A nanobody against the arsenical resistance repressor ArsD

The surface that this nanobody covered on ArsD, the arsenical resistance operon transcriptional repressor of Enterococcus, had two parts: a helical stretch mixing hydrophobic and acidic side chains, and a neighbouring strand near the C-terminus. Every structure and every effect on binding described here was predicted by computation, and none was measured.

Target sequence: MIISYYVFDQIDDEELFIFKSLHEDFATKEFYNRTNVKKLETNLFILSNSIKPFIENSEIFELLRREDIKSLPIIEIDKQIVKIGNYLSLEELSELTGIGMSVQRKD

Starting nanobody: QLQLQESGPGLVKPSETLSLTCTVSGGSIDSSKYSLGWIRQPPGKGLEWIGHIVIEVPLFYNPSLENRVTISVDTSKNQFSLKLSSVTAADTAVYYCARVRLGDPDSYHRGQGTLVTVSS

The two are predicted to dock like this:
């Protein structure tokens, strides 16, 4: 399973932060990869950092040409777009990956 | 210099809650830059992931533990803890705490481990 986030920039958004945390958590992905038939790979592509991943994906590029940055964020799973204009919720991301997820408040 | 030390009861009765504390010295846990977590090794088995928390927001946990996992952080004591509810004999293991800076796998540190036995 390959999950790719195409985002405009790195804003303070809780749903983006959840995915970013998973993306950078090598221990969680290594565990997942040992126990599952499909391996989990994650990509985070940021338009303000580099346009290259956006133009290399023709489906993403066509959306940007038609809808401009209003189409972002765009989320692909296994080369299929599953979300346009919104992030995945914690519940959606948990269900898709099979990783247990919860938000825990300080205190 | 960075040290992680597990502490807690070595014996827990079935159906009770396993509770462990990790005390961190020589480093901080007061940042959204750290993933703080727990790993265990059952007798004669490999390492098994329990879960990790990035402070205040996501807990990622092993779904086989069926949401029995709580990880909490006490920044004033530079400590974080594990609670594993409704334990059985299958939860007997050596438990390790760990800290890693997000995006930097070479920053991974693990404690020496503590044995927890679940028995009547």
């Amino acid at each position: 399973m390959i999950i790719s986030y195409y985002v405009f920039d790195q804003i303070d958004d809780e749903e983006l932060f959840i995915f970013k945390s998973l993306h950078e958590d090598f221990a969680t992905k290594e565990f997942y990869n040992r126990t599952n038939v499909k391996k989990l790979e994650t990509n985070l592509f940021i338009l303000s950092n580099s346009i290259k991943p956006f133009i290399e994906n023709s489906e993403i590029f066509e959306l940007l040409r038609r809808e401009d940055i209003k189409s972002l964020p765009i989320i692909e799973i296994d080369k299929q777009i599953v979300k346009i204009g919104n992030y995945l919720s914690l519940e959606e991301l948990s269900e898709l990956t099979g990783i247990g997820m919860s938000v825990q408040r300080k205190d | 210099q960075l040290q992680l030390q597990e502490s807690g009861p070595g014996l827990v009765k079935p159906s009770e809650t396993l509770s462990l504390t990790c005390t961190v010295s020589g480093g901080s846990i007061d940042s959204s830059k750290y993933s703080l977590g727990w790993i265990r090794q059952p007798p004669g088995k490999g390492l098994e992931w329990i879960g990790h928390i990035v402070i205040e927001v996501p807990l990622f946990y092993n779904p086989s533990l069926e949401n029995r996992v709580t990880i909490s952080v006490d920044t004033s004591k530079n400590q974080f803890s594990l609670k594993l509810s409704s334990v059985t004999a299958a939860d007997t293991a050596v438990y390790y705490c760990a800290r890693v800076r997000l995006g930097d796998p070479d920053s991974y540190h693990r404690g020496q481990g503590t044995l927890v036995t679940v028995s009547s």

Residues are numbered sequentially along each chain, not by an antibody scheme. In the starting model, the binder's CDR2 lay along the target strand, with Val57, Leu59 and Tyr61 making backbone hydrogen bonds to target Gln104, Ser102 and Gly100, respectively. Between them, binder Pro58 and Phe60 faced the helical surface. Framework Trp49 rested on target Thr28 and Phe31, while CDR3 reached target Glu24 and Phe26. Each design was made from the running best, initially this nanobody, and compared with it.

The first design, E56V in CDR2, had weaker predicted binding. Binder Glu56 had rested against target Lys106, and with valine the complex could not be modelled with confidence. A β-branched side chain may have suited this part of the loop poorly, but there were no reliable new contacts to support that. The mutation was dropped.

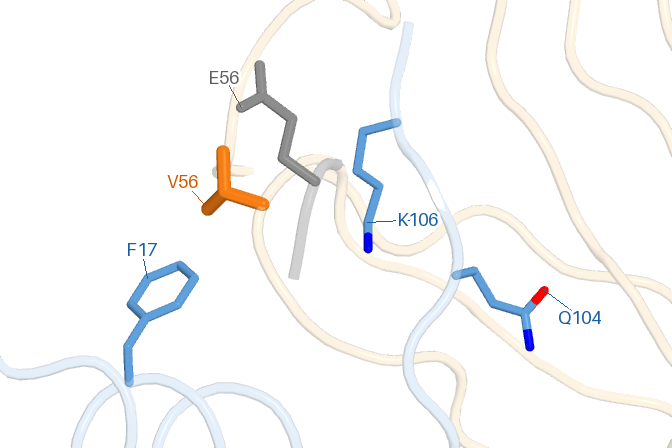
E56V is shown near target Phe17, Gln104 and Lys106, with the old side chain in gray, the new one in orange and target residues in blue. Dashes in these pictures mark polar contacts in a single prediction; a bond that most other predictions lack is treated as absent in the text.

S35R, in CDR1, was predicted to impair binding. The binder's serine had only grazed target Asp25, and the arginine design found no dependable placement on the target. Although arginine can pair with aspartate, it was perhaps too large for this position. Serine stayed.

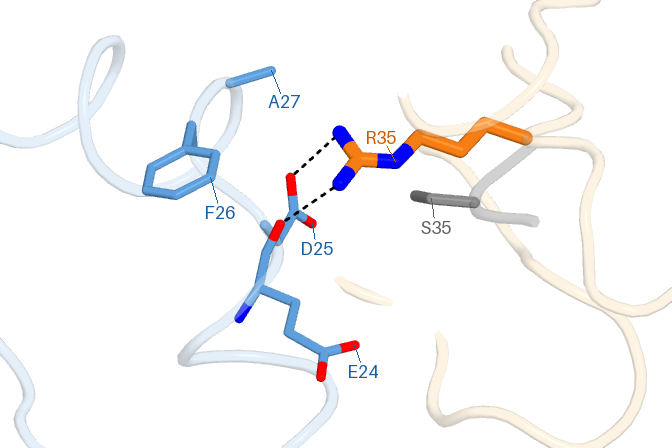
S35R is shown beside target Glu24, Asp25, Phe26 and Ala27.

With E56D/F60I, both in CDR2, the modelled interface deteriorated. Binder Glu56 had touched target Lys106, and Phe60 had sat among target Ile18, Ser21, Leu22, Ile99 and Met101, spanning helix and strand. The mutant's placement was too uncertain to show new contacts. Losing the ring was a plausible cause, but the two mutations could not be separated, and neither was kept.

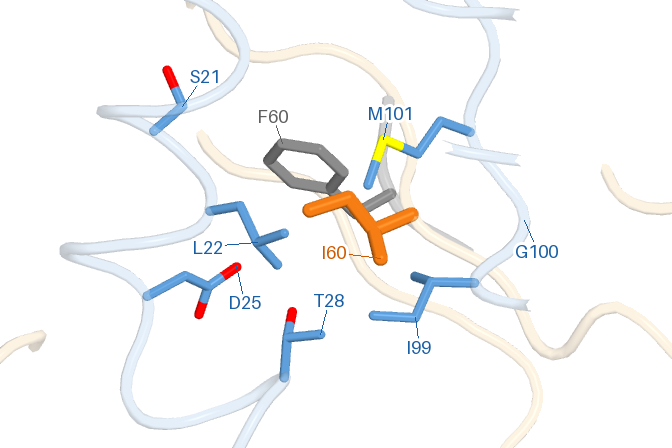
F60I is shown among target Ser21, Leu22, Thr28, Ile99 and Met101.

D30N/P58F made predicted binding much stronger and became the running best. Binder position 30, in CDR1, had no persistent contact before or after. In CDR2, Pro58 had touched target Phe17 and Ile18, and phenylalanine kept those while reaching Ser21 and Val103, although binder Val57 lost its contact with Phe17. Fuller coverage of this largely hydrophobic patch was a reasonable explanation, but neither mutation was tested alone.

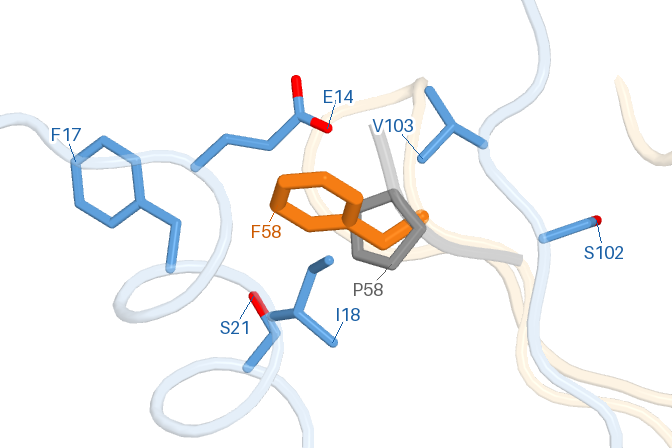
P58F is shown with target Phe17, Ile18, Ser21 and Val103.

Adding a hydroxyl to that ring with F58Y made predicted binding much weaker. Tyrosine hydrogen-bonded to the backbone of target Glu14 and retained Phe17, Ile18 and Val103, but lost Ser21. Elsewhere, binder Val57 and Tyr108 gained contacts with target Phe17 and Phe31, respectively, while binder His52 left Phe31 and binder Ile71 lost a backbone hydrogen bond to target Gln104. Accommodating the hydroxyl may have shifted the whole nanobody. The running best kept phenylalanine.

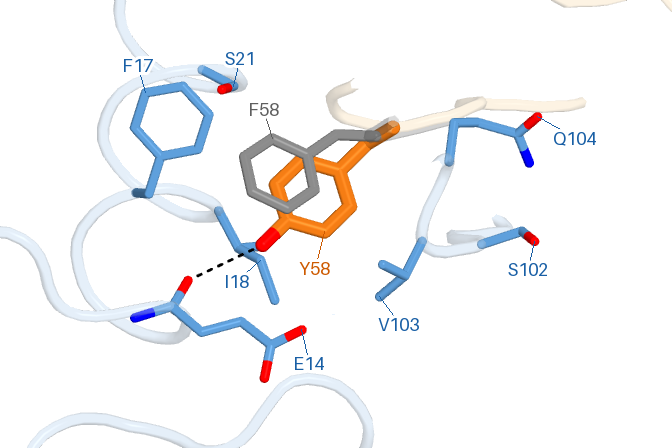
F58Y is shown with target Glu14, Phe17, Ile18, Ser21 and Val103.

The modelled interface deteriorated sharply with V54L/D104L. In CDR2, Val54 had lightly brushed target Ser21 and Asp25, and leucine settled against Ser21. In CDR3, Asp104 had skimmed target Phe26, and its replacement made no lasting contact. Crowding at the first position or an exposed hydrophobic group at the second could have been responsible. Both mutations were discarded.

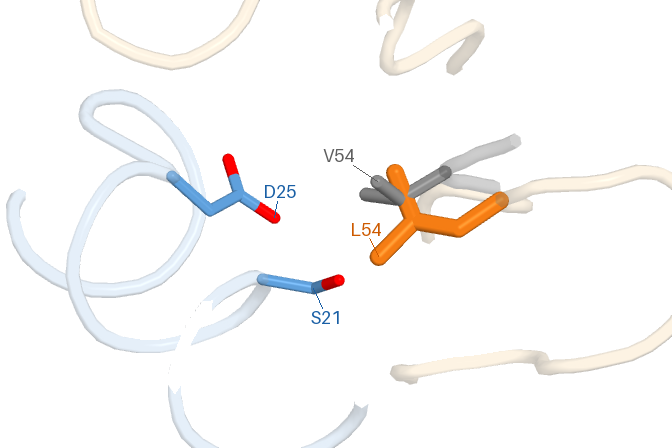
V54L is shown next to target Ser21 and Asp25.

I53S, in CDR2, was predicted to impair binding severely and was not kept. Isoleucine had made only marginal contact with target Gln104, whereas serine formed a hydrogen bond to it, so the contacts did not explain the loss. The larger hydrophobic side chain may have helped hold the binder's own loop in shape.

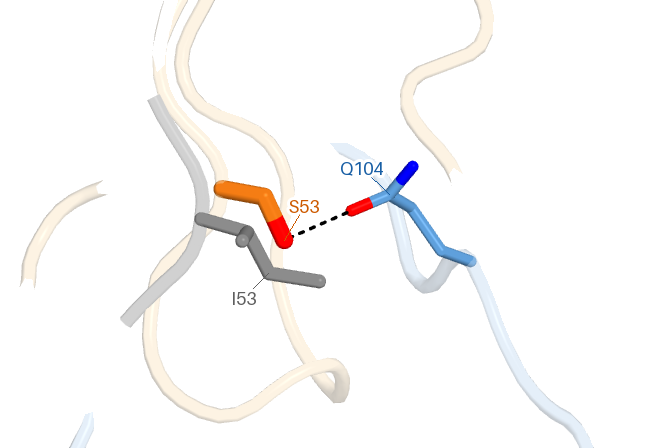
I53S is shown beside target Gln104.

With F58L, predicted binding was stronger, and this design became the running best. Where the binder's phenylalanine had touched target Phe17, Ile18, Ser21 and Val103, leucine held steadily only to Ile18. The number of contacts was therefore a poor guide. A smaller, still hydrophobic side chain possibly fitted against the helix with less strain on the paired strands.

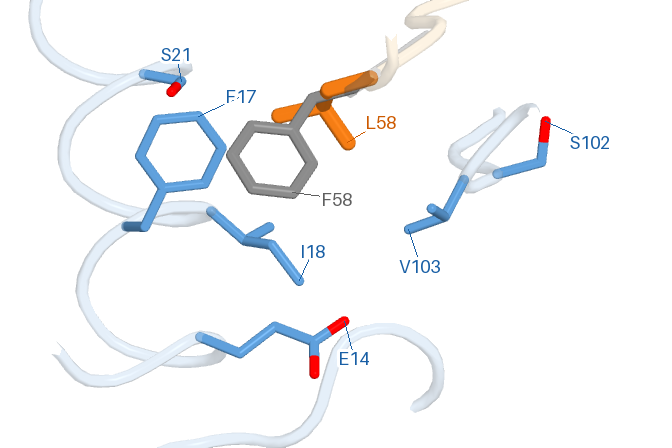
F58L is shown against target Phe17, Ile18, Ser21 and Val103.

L102F, in CDR3, weakened predicted binding. Leucine had lain against target Glu24 and Asp25, and phenylalanine kept only Glu24. Binder Phe60 gained contact with Asp25, while binder Trp49 lost target Ile99. The rigid ring probably followed this acidic edge less well than leucine, which was retained.

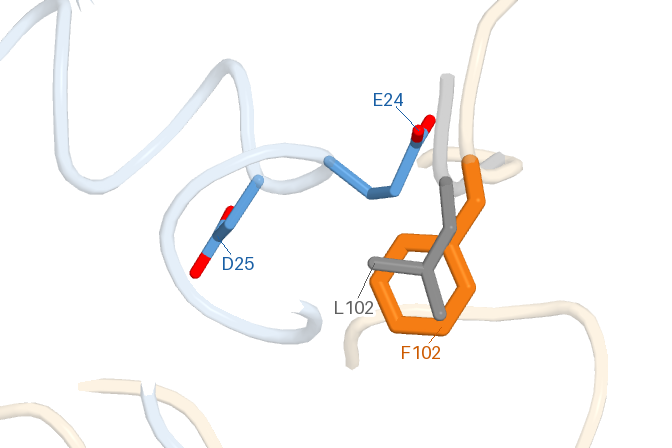
L102F is shown with target Glu24 and Asp25.

V57I left predicted binding essentially unchanged. Either residue at this CDR2 position made the backbone hydrogen bond to target Gln104, and neighbouring binder Glu56 gained contact with target Lys106. An interaction made through the main chain would be expected to tolerate so conservative a change. Valine remained in the running best.

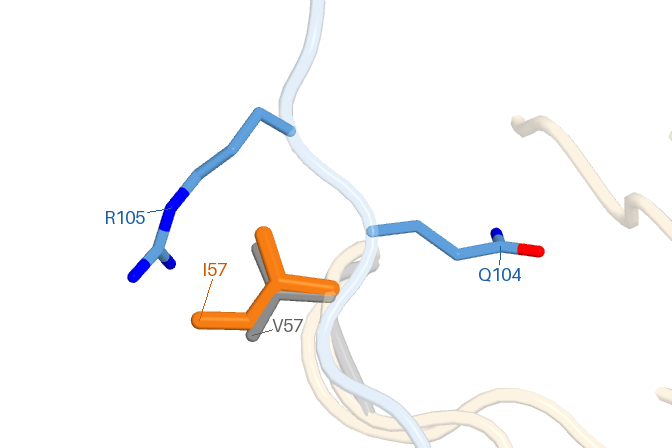
V57I is shown alongside target Gln104 and Arg105.

The modelled interface deteriorated with F60Y. In the running best, binder Phe60 lay among target Ser21, Leu22, Thr28, Ile99 and Met101. Tyrosine lost Thr28 and added hydrogen bonds to the backbone of target Ile18 and Leu22. Those bonds apparently did not repay the cost of fitting a polar group into a mostly hydrophobic site, and the mutation was set aside.

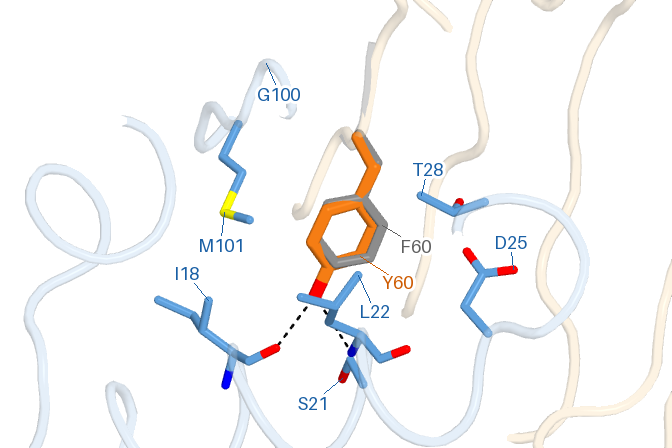
F60Y is shown among target Ile18, Ser21, Leu22, Thr28 and Met101.

F60L was predicted to impair binding and was not carried forward. Leucine preserved the contacts with target Leu22, Thr28, Ile99 and Met101 but no longer reached Ser21. Together with the tyrosine result, this suggested that the site called for the size and shape of phenylalanine as well as its hydrophobicity.

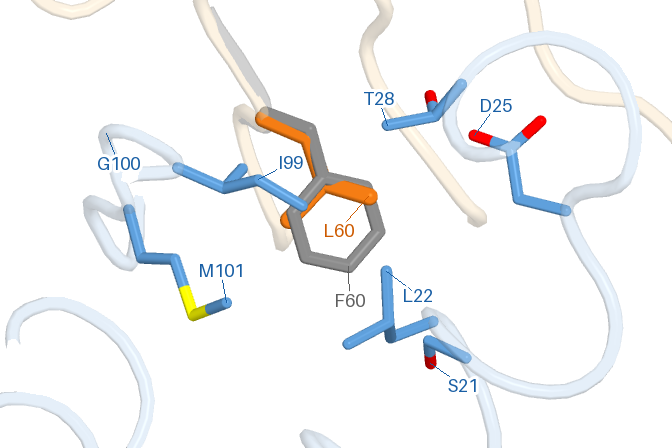
F60L is shown among target Ser21, Leu22, Thr28, Ile99 and Met101.

For Y61G, in CDR2, predicted binding was far weaker. Glycine kept the backbone hydrogen bond to target Gly100 but lost the packing that tyrosine had provided against Gly100 and Met101. Strand pairing alone seemed insufficient here, and glycine may also have loosened the binder's backbone. Tyrosine was retained.

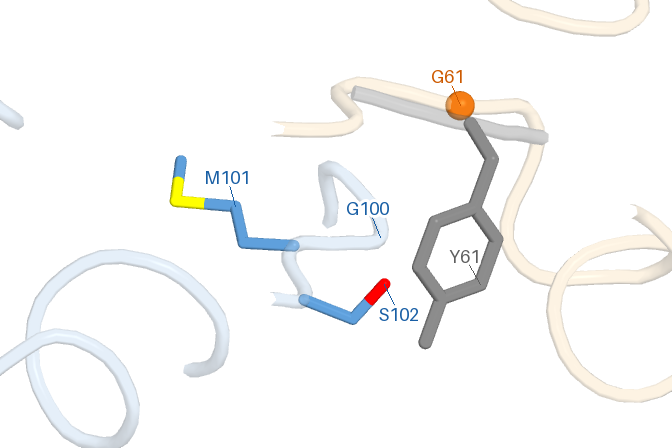
Y61G is shown beside target Gly100, Met101 and Ser102.

I55K, in CDR2, improved the modelled interface and joined the running best. Like isoleucine, lysine lay against target Phe17, and it added a salt bridge to Glu24, while binder Trp49 lost contact with target Ile99. Lysine's hydrocarbon stem and charged tip plausibly suited this border between hydrophobic and acidic surface, although removing the branched isoleucine could also have helped.

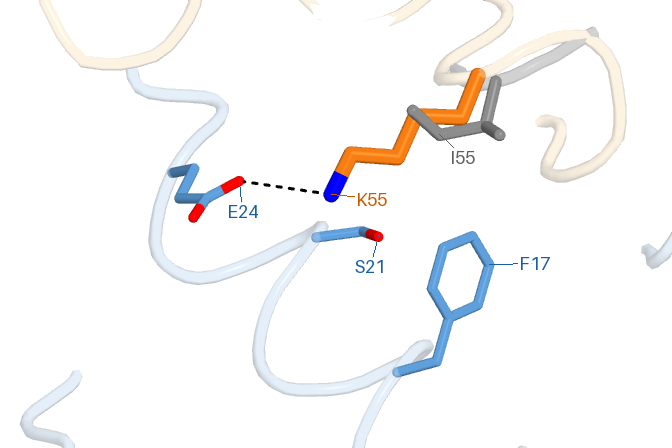
I55K is shown with target Phe17, Ser21 and Glu24.

V100G, in the binder's CDR3, was predicted to improve binding and was carried forward. Valine had touched target Ala27, whereas glycine had no consistent contact. Binder Tyr108 now lay against Ala27, and binder His52 and Lys55 gained hydrogen bonds to target Thr28 and Ser21, respectively. Removing the side chain may have let the surrounding residues settle closer to the helices.

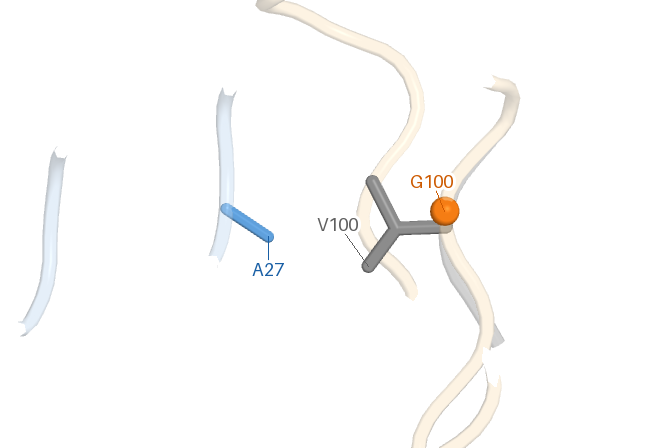
V100G is shown next to target Ala27.

S35V made no appreciable difference to predicted binding, so serine stayed. In the running best, binder Ser35 hydrogen-bonded to target Asp25, and valine rested against that residue instead. Binder Val54 lost its contact with Asp25, and Lys55 its hydrogen bond to target Ser21. Set beside the earlier arginine design, this suggested that small size mattered more here than polarity.

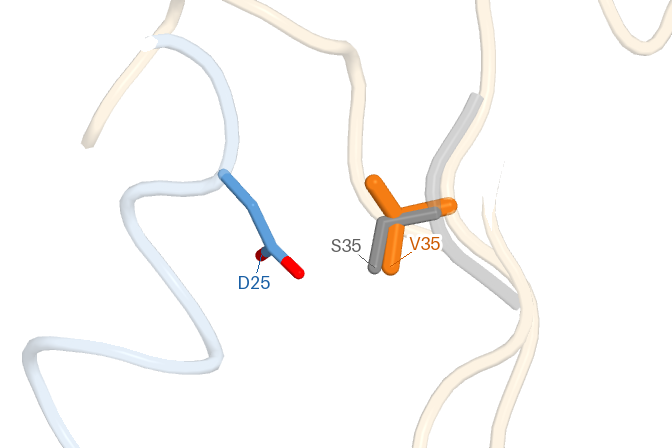
S35V is shown next to target Asp25.

With K55N/F60P, the modelled interface deteriorated greatly. Binder Asn55 kept the contact with target Phe17 and the hydrogen bond to Ser21 but lost the Glu24 salt bridge. Binder Pro60 retained only target Thr28, giving up Ser21, Leu22, Asp25, Ile99 and Met101, while binder Val54 and Leu58 gained contact with Ser21. Emptying the phenylalanine site was the likelier cause, though this design did not isolate it. Neither mutation was kept.

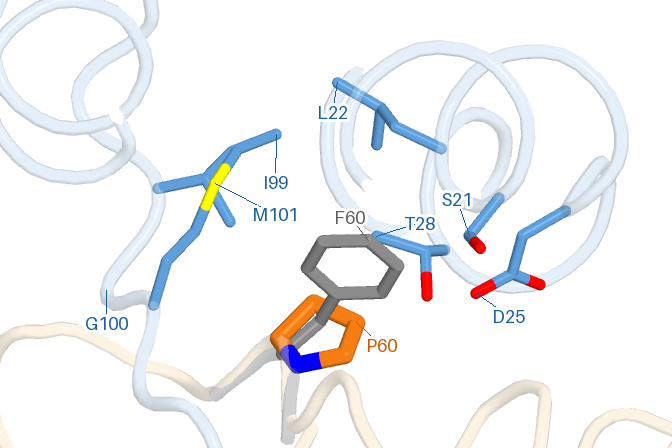
F60P is shown among target Ser21, Leu22, Asp25, Thr28, Ile99 and Met101.

Predicted binding was about the same with E56G, and the running best stood. Binder Glu56 had formed a salt bridge with target Lys106, and glycine made no sustained contact. The bridge thus appeared dispensable, so the earlier E56V result more likely reflected a difficulty with valine than the loss of charge, although that design had a different background.

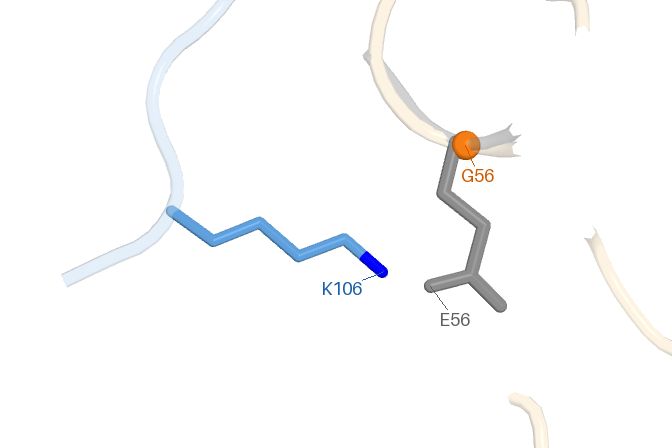
E56G is shown near target Lys106.

K55A had little effect on predicted binding and was not adopted. Alanine still touched target Phe17 but gave up the Ser21 hydrogen bond and the Glu24 salt bridge, and binder Val54 and Phe60 lost contact with target Asp25. Since alanine did about as well as lysine, the earlier gain from I55K may have owed more to removing isoleucine than to adding a charge.

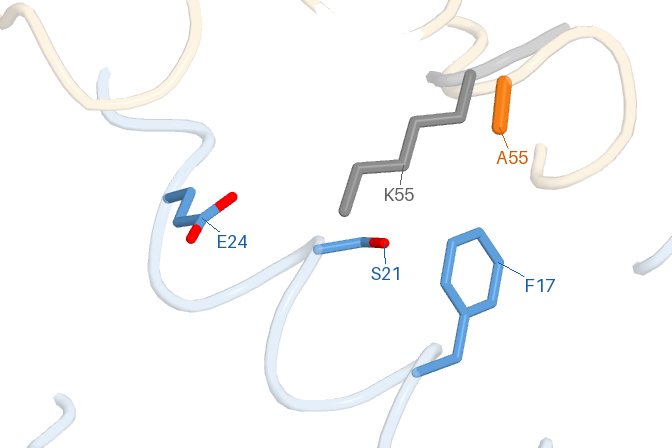
K55A is shown with target Phe17, Ser21 and Glu24.

The best design overall carried D30N/I55K/P58L/V100G. Its predicted binding was much stronger than that of the starting nanobody, and its interface was modelled with confidence.

Final sequence: QLQLQESGPGLVKPSETLSLTCTVSGGSINSSKYSLGWIRQPPGKGLEWIGHIVKEVLLFYNPSLENRVTISVDTSKNQFSLKLSSVTAADTAVYYCARGRLGDPDSYHRGQGTLVTVSS

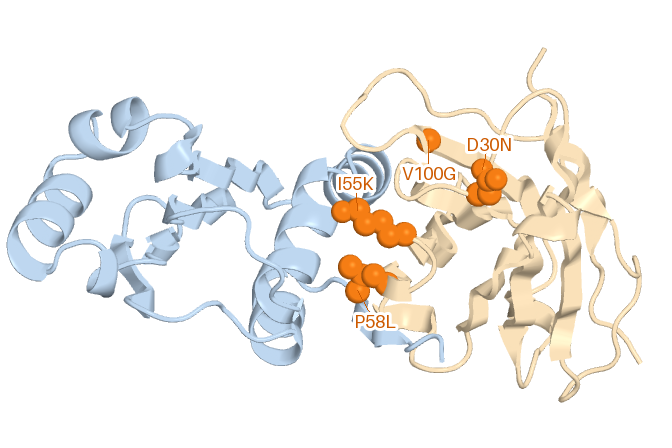
The whole final complex is shown with the target in pale blue, the binder in pale orange and the side chains that differ from the start as orange spheres.

Taken together, the predictions favored a binder whose CDR2 backbone, at positions 57, 59 and 61, paired with target Gln104, Ser102 and Gly100 while well-fitted hydrophobic side chains covered the adjoining surface. Binder position 60 did best with phenylalanine, lodged between target Leu22, Ile99 and Met101. Position 58 did best with leucine against target Phe17 and Ile18, and position 61 favored keeping its tyrosine over the strand. Binder Ile53 was worth preserving despite its scant contact. In CDR3, the models preferred glycine at 100, apparently to leave room near target Ala27, and leucine over phenylalanine at 102, beside target Glu24 and Asp25.

The predictions were more tolerant elsewhere in the binder, accepting serine or valine at 35, lysine or alanine at 55, glutamate or glycine at 56, and valine or isoleucine at 57. They argued against tyrosine at 58 or 60, smaller side chains at 53, 60 or 61, arginine at 35, valine at 56 and the V54L/D104L pair. Added hydrogen bonds did not reliably help, and either salt bridge could be removed singly at little predicted cost, so on this surface the models favored hydrophobic fit around the paired strand over extra polar contacts.